# A nanobody on the surface of a DUF4440 protein

The surface covered on the target, a DUF4440 domain-containing protein, consisted mostly of strands and loops, with a lysine from a helix. It offered a patch of very small residues, several hydrophobic side chains and scattered polar groups.

Target sequence: MEQQISELEQQRFNYLLNKQYDEFAALCDADLRYVHSSGAIDDLSSYLQKLKSGFYEYQQLDYDINQVIDMQDYVMVTGDFYAQVLVDGQPISLKNRALCIWKKRGDEFKFFMYQGTPFTK

The binder was a nanobody, a single antibody domain whose recognition loops are called CDR1, CDR2 and CDR3.

Starting sequence: QVQLVESGGGLVQPGGRLRLSCAASGFTFIPLLVQWYRQSPGTERELVAAIYADDGRTDYGDSVKGRFTISRDNAKTTVYLEMNSLKPEDTATYYCSAIGDDRRYWGRGTQVTVSS

The two are predicted to dock like this:
Amino acid sequence: MEQQISELEQQRFNYLLNKQYDEFAALCDADLRYVHSSGAIDDLSSYLQKLKSGFYEYQQLDYDINQVIDMQDYVMVTGDFYAQVLVDGQPISLKNRALCIWKKRGDEFKFFMYQGTPFTK
Amino acid sequence: QVQLVESGGGLVQPGGRLRLSCAASGFTFIPLLVQWYRQSPGTERELVAAIYADDGRTDYGDSVKGRFTISRDNAKTTVYLEMNSLKPEDTATYYCSAIGDDRRYWGRGTQVTVSS
Repeated sequence: MEQQISELEQQRFNYLLNKQYDEFAALCDADLRYVHSSGAIDDLSSYLQKLKSGFYEYQQLDYDINQVIDMQDYVMVTGDFYAQVLVDGQPISLKNRALCIWKKRGDEFKFFMYQGTPFTK
Repeated sequence: QVQLVESGGGLVQPGGRLRLSCAASGFTFIPLLVQWYRQSPGTERELVAAIYADDGRTDYGDSVKGRFTISRDNAKTTVYLEMNSLKPEDTATYYCSAIGDDRRYWGRGTQVTVSS
């Protein structure tokens, strides 16, 4: 379970870093909820639009996973999320205490939720 | 929706001071970055100052460094530009811009004129 989730998280990041946005979308649940550390909320469609238009351009992504908790139909992942991202061309560094949820869909997992809370210094 | 409203512009003598305000309303989230830009007729829009939401880091254009200060109030609803030692070359329309996770937003601008 933990190894499989760790590989999925790495795969999610690789798709974003390599701009493989169709592959990223296929990894996501249709009901994705992405809560940015600013408080802004995307669904799958609006997040993909920002990626494909170049509004977001990820330069570096890291996730120090703390816990992977199997909740039967869902898997909860906690950890520290780090990103270097261009947002409308402006370099932004993100450091978030992050919660991710993966939803079980048959034998697969789909990325279902992200919520990050910023931390500094 | 989302609005950015600039205020505090006006006519001032060289060496004078002004404080511009950018009041944000309609946001349901905290912008990642708030910036001041300026533009004189016949020129390109120029970055003046920036303040980042995460750590409060600031950046300035070379022509204003040491004279202008960007800041944010405790409620994070208003961003200021303190302009000191104003010069005729600072004459421009000053625009507030905010970068949210969704879009870049612009205000309508406020005029600053530095003239003796």

Residues were numbered sequentially along each chain, not by an antibody scheme. All structures and effects on binding were computed, not measured. Each trial mutated the baseline, meaning the best design up to that point.

## CDR2 and the rim of the site

Trial 1 put isoleucine in place of Asp54, a CDR2 residue that only grazed the target's Ser93 and Thr120. Predicted affinity increased, and the variant became the baseline. Ile54 rested against the target's Pro118, whose nonpolar ring probably suited a hydrocarbon side chain better than a charged one.

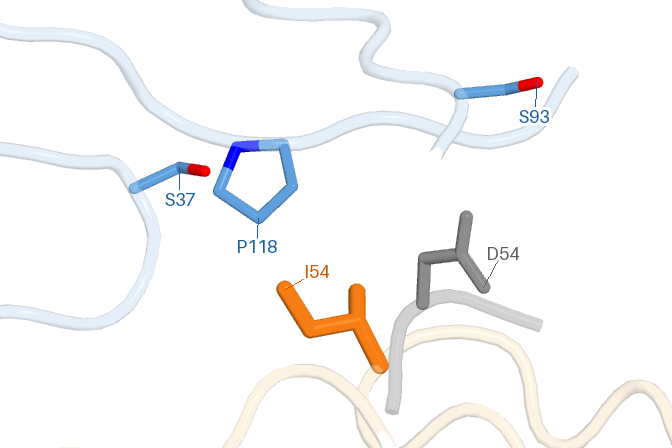
Isoleucine (orange) in place of Asp54 (gray), with target residues Ser37, Ser93 and Pro118 in blue. Dashes in these pictures mark polar contacts in a single prediction; the text counts only contacts that most of the models share.

## CDR1 and the neighboring CDR3 positions

Trial 2 combined phenylalanine in place of Leu33 with aspartate in place of Gly100. Leu33 had packed against the target's Gln90 and Ile92, while Gly100 had hardly met its Phe55 and Val87. Predicted affinity was essentially unchanged, so the baseline stayed. Phe33 added a contact with the target's Pro91, Asp100 remained marginal, and the binder's Asp102 gained a salt bridge to the target's Lys50. Extra contacts thus brought no evident benefit.

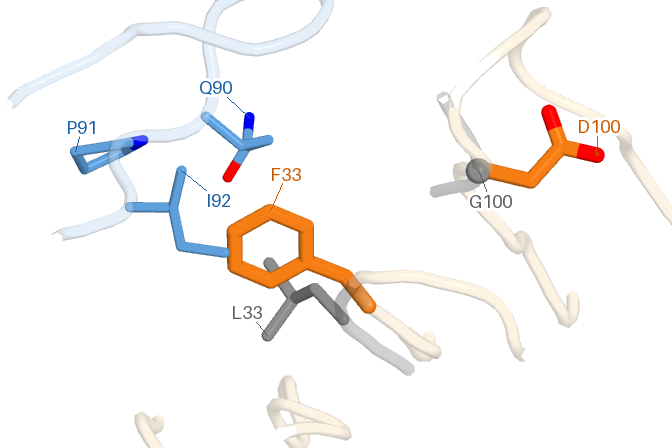
Phenylalanine in place of Leu33 and aspartate in place of Gly100, with target residues Gln90, Pro91 and Ile92.

In trial 3, arginine stood in place of Ile30, whose backbone had hydrogen-bonded to that of the target's Ser38. The variant was predicted to bind far worse. Arg30 merely brushed the target's Ser37 and Ser38, and the bond was gone. The binder also lost Phe29's packing on target Gly39 and Ala40, and a hydrogen bond from Asp101 to target Tyr56. The branched isoleucine may have supported the loop's shape, so that even a backbone bond depended on the side chain.

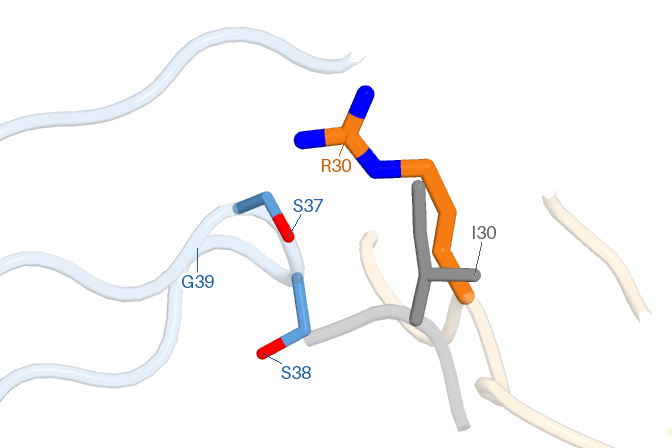
Arginine in place of Ile30, with target residues Ser37, Ser38 and Gly39.

Trial 4 introduced tryptophan in place of Phe29, which had covered the target's Gly39 and Ala40, and lysine in place of Arg104, which had formed a salt bridge with its Asp88. Predicted affinity decreased. Trp29 covered the same patch, but Lys104 made no bridge, and the binder's Asp101 lost contacts with the target's His36, Ser38 and Tyr56. Lysine may have lacked the reach of arginine's broad guanidinium group, although the larger ring could also have been responsible.

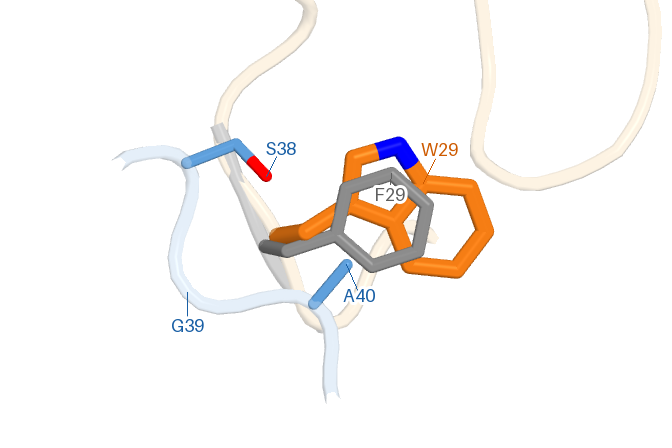
Tryptophan in place of Phe29, with target residues Ser38, Gly39 and Ala40.

Trial 5 put leucine in place of Phe29, over the same patch, and aspartate in place of Leu32, which had leaned on the target's Val87. This pair was predicted to bind much worse. No reliable binding arrangement emerged, so new contacts could not be read. Losing a flat ring, setting a charge against valine, or both could have explained it.

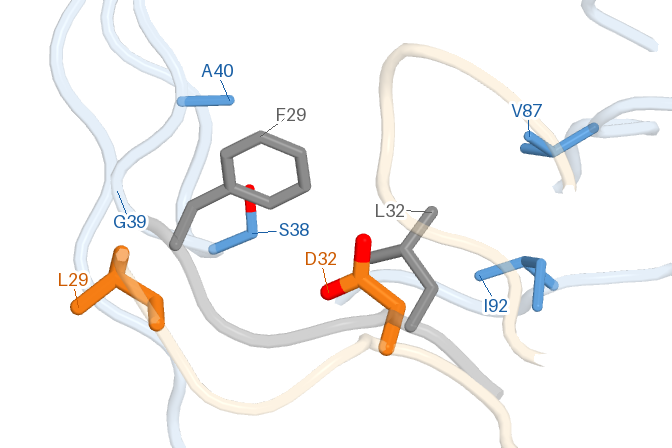
Leucine in place of Phe29 and aspartate in place of Leu32, overlaid on the baseline pose with target residues Gly39, Ala40 and Val87.

## The charged residues of CDR3

Trial 6 tested tyrosine in place of Arg104, the partner of the target's Asp88. Predicted affinity fell sharply, and the nanobody's placement became uncertain. Neutral tyrosine could not form a salt bridge, so this result and the lysine variant both suggested that the bridge mattered.

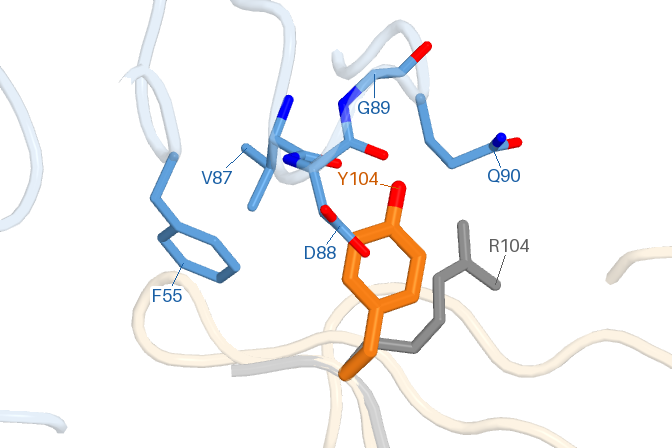
Tyrosine in place of Arg104, overlaid on the baseline pose with target residues Val87, Asp88 and Gln90.

Trial 7 put glycine in place of Asp101. On the target, this aspartate had packed against His36 and Ala40, hydrogen-bonded to Ser38 and Tyr56, and made backbone hydrogen bonds with Lys50 and Tyr56. The decrease in predicted affinity was large, and the complex was poorly defined. Removing the side chain probably dismantled the polar network, and glycine may also have loosened the loop.

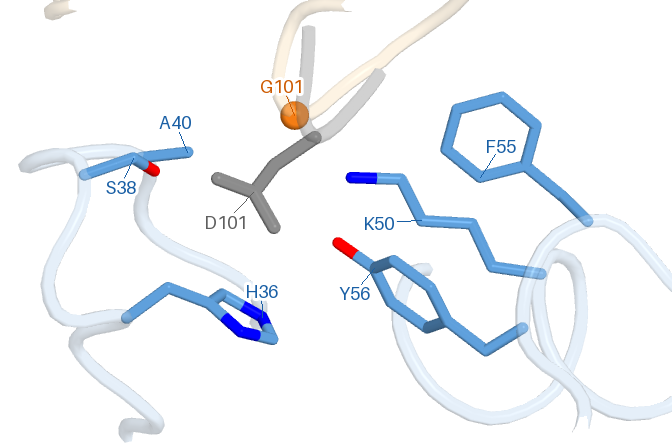
Glycine in place of Asp101, with target residues His36, Ser38, Ala40, Lys50 and Tyr56.

In trial 8, asparagine went in place of Asp102, which had only skimmed the target's Lys50 and Phe55. The nanobody was predicted to bind far worse and could not be positioned reliably. Such faint contacts did not explain the loss. Since asparagine kept the shape but removed the charge, attraction to that lysine was one possible factor.

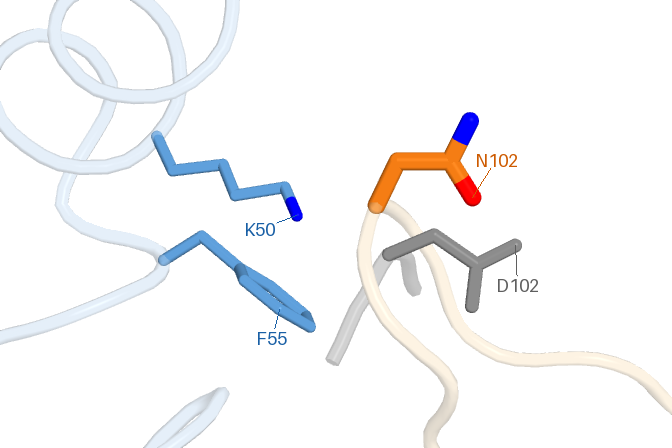
Asparagine in place of Asp102, with target residues Lys50 and Phe55.

## Around the target's Gln90 and Phe55

Trial 9 put tyrosine in place of Leu33, which had lain against the target's Gln90 and Ile92. Predicted affinity dropped steeply, with no dependable pose. Phenylalanine had been tolerated alongside Asp100, so ring size alone was an incomplete explanation; the hydroxyl or the surrounding residues may have mattered.

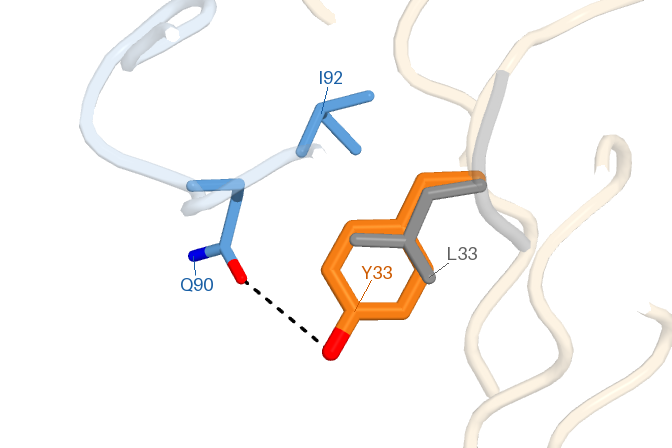
Tyrosine in place of Leu33, with target residues Gln90 and Ile92.

Trial 10 paired proline in place of the same Leu33 with lysine in place of Arg103, which had scarcely reached the target's Phe55. The variant was predicted to bind much worse, and its orientation was unresolved. Proline, with its constrained backbone and missing amide hydrogen, may have distorted CDR1, but its effect was not separated from the lysine's.

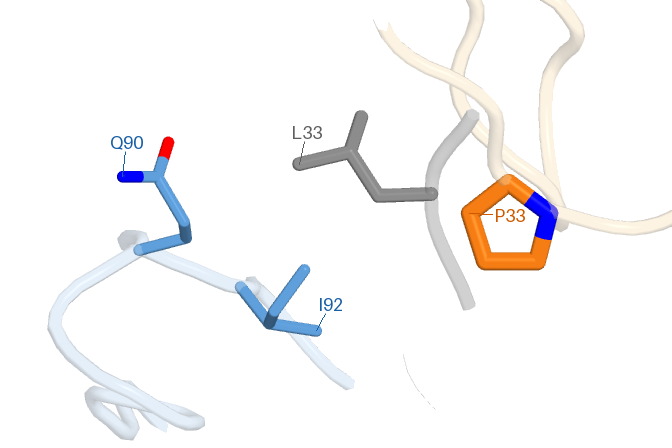
Proline in place of Leu33, overlaid on the baseline pose with target residues Gln90 and Ile92.

Trial 11 tested leucine in place of Ile99, a CDR3 residue in contact with the target's Val87 and Gln90. It was predicted to bind better, and Leu99 joined Ile54 in the baseline. Leucine kept both contacts and also reached the target's Phe55. Nearby, the binder's Leu32 gained packing on target Ile92, and its Tyr52 a hydrogen bond to target Gln90. Moving the side-chain branch one carbon outward apparently let the loops settle more snugly.

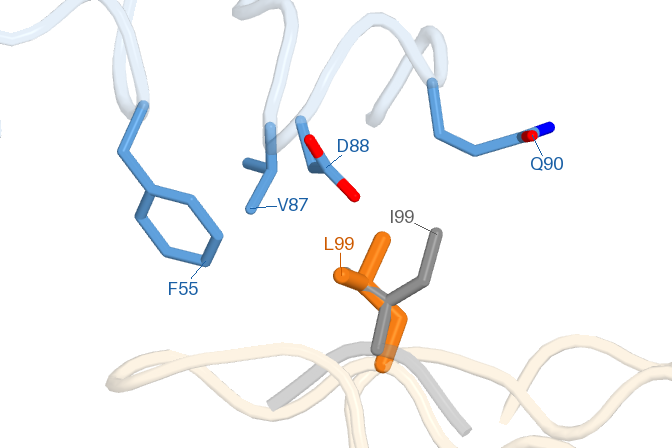
Leucine in place of Ile99, with target residues Phe55, Val87 and Gln90.

Trial 12 brought tyrosine in place of Leu33, now packed only on the target's Gln90, and valine in place of Arg103, still at the fringe of its Phe55. Predicted affinity decreased greatly, leaving no trustworthy contacts to inspect. Tyrosine alone had done likewise on the previous baseline, so it may have been sufficient here.

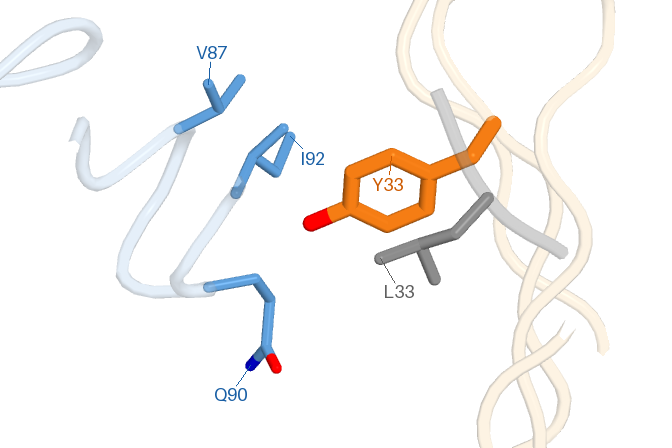
Tyrosine in place of Leu33, with target residues Val87, Gln90 and Ile92.

Trial 13 combined isoleucine in place of Tyr52 with aspartate in place of Leu99. Tyr52 had bonded to the target's Gln90 and packed on its Ile92, while Leu99 had touched its Phe55, Val87 and Gln90. The result was predicted to bind far worse, without a settled pose. Burying a charge among hydrophobic groups was probably costly, though losing the tyrosine could have contributed.

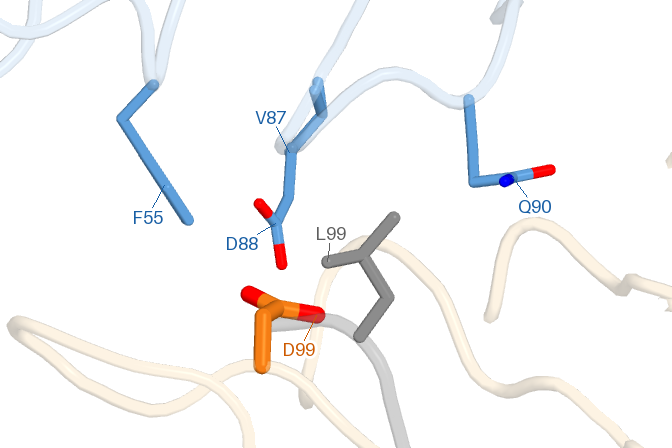
Aspartate in place of Leu99, with target residues Phe55, Val87 and Gln90.

## CDR3 beside the target's Lys50

Trial 14 put glutamine in place of Asp101, the center of the polar network, and phenylalanine in place of Asp102, loosely adjacent to the target's Lys50 and Phe55. Predicted affinity fell a long way. Yet Gln101 kept the network and added a hydrogen bond to the target's His36, while Phe102 packed against its Lys50. The contacts did not account for the outcome, but lost negative charge was a possible cause shared with trials 7 and 8.

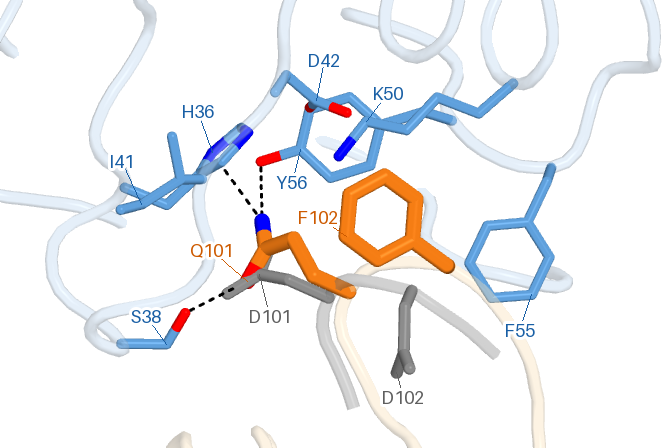
Glutamine in place of Asp101 and phenylalanine in place of Asp102, with target residues His36, Ser38, Lys50 and Tyr56.

## CDR1 across the target's strands

Trial 15 tested phenylalanine alone in place of Leu33, the neighbor of the target's Gln90. It was predicted to bind far worse. Phe33 touched the target's Gln90 and Ile92, but the binder's Tyr52 lost its hydrogen bond to that glutamine. The ring may have crowded the arrangement formed around Leu99; in trial 2, where it was tolerated, the binder had carried Ile99 and Asp100.

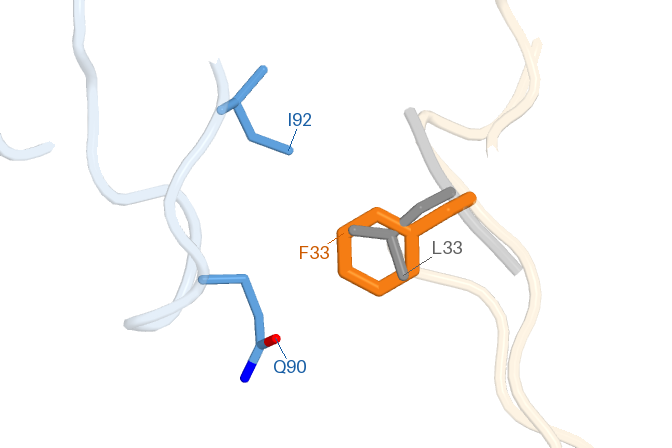
Phenylalanine in place of Leu33, with target residues Gln90 and Ile92.

Trial 16 introduced tyrosine in place of Phe29, over the target's Gly39 and Ala40, and valine in place of Leu33, against its Gln90. Predicted affinity rose, and both mutations were kept. Tyr29 extended its packing to the target's Ser38, while Val33 preserved leucine's contact. Wider coverage by the ring or reduced bulk at position 33 could have helped, but neither mutation was tested alone.

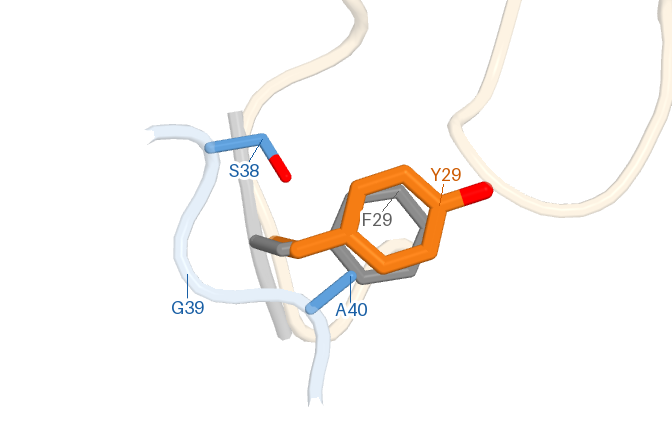
Tyrosine in place of Phe29, with target residues Ser38, Gly39 and Ala40.

## The interface as a whole

The best design came from trial 16 and differed from the start by Tyr29, Val33, Ile54 and Leu99. It was predicted to bind far better than the starting nanobody, with a confidently modelled interface.

Final sequence: QVQLVESGGGLVQPGGRLRLSCAASGFTYIPLVVQWYRQSPGTERELVAAIYAIDGRTDYGDSVKGRFTISRDNAKTTVYLEMNSLKPEDTATYYCSALGDDRRYWGRGTQVTVSS

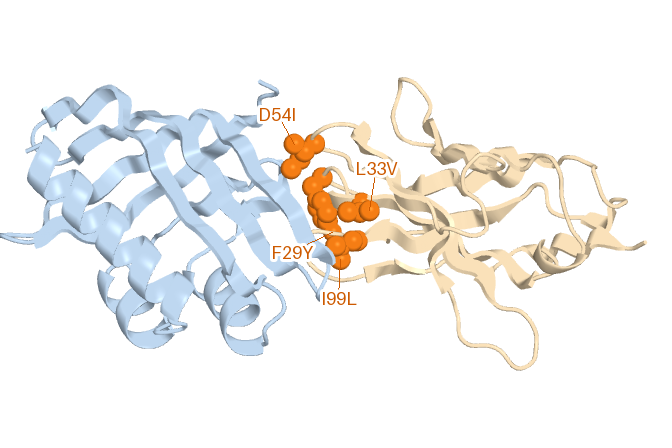
The final complex, with the target pale blue, the binder pale orange and side chains that differ from the start as orange spheres.

In CDR1, the predictions favored tyrosine or phenylalanine at position 29 over the target's Gly39 and Ala40, and Ile30 for its backbone bond to target Ser38. They favored leucines at binder positions 32 and 99 against the target's Phe55, Val87 and Ile92, with a compact aliphatic residue at 33 and hydrogen bonds from the binder's Gln35 and Tyr52 around target Gln90. Isoleucine was preferred to aspartate at 54, although its packing was not among the final contacts.

In CDR3, they favored Asp101 for its polar network, Asp102 beside it, and Arg104, although the salt bridge from that arginine was likewise absent from the final contacts. The changes to avoid, on these predictions, were neutralizing those charges, arginine at 30, rings at 33 and, on the evidence of paired mutations only, aspartate at 32 or 99.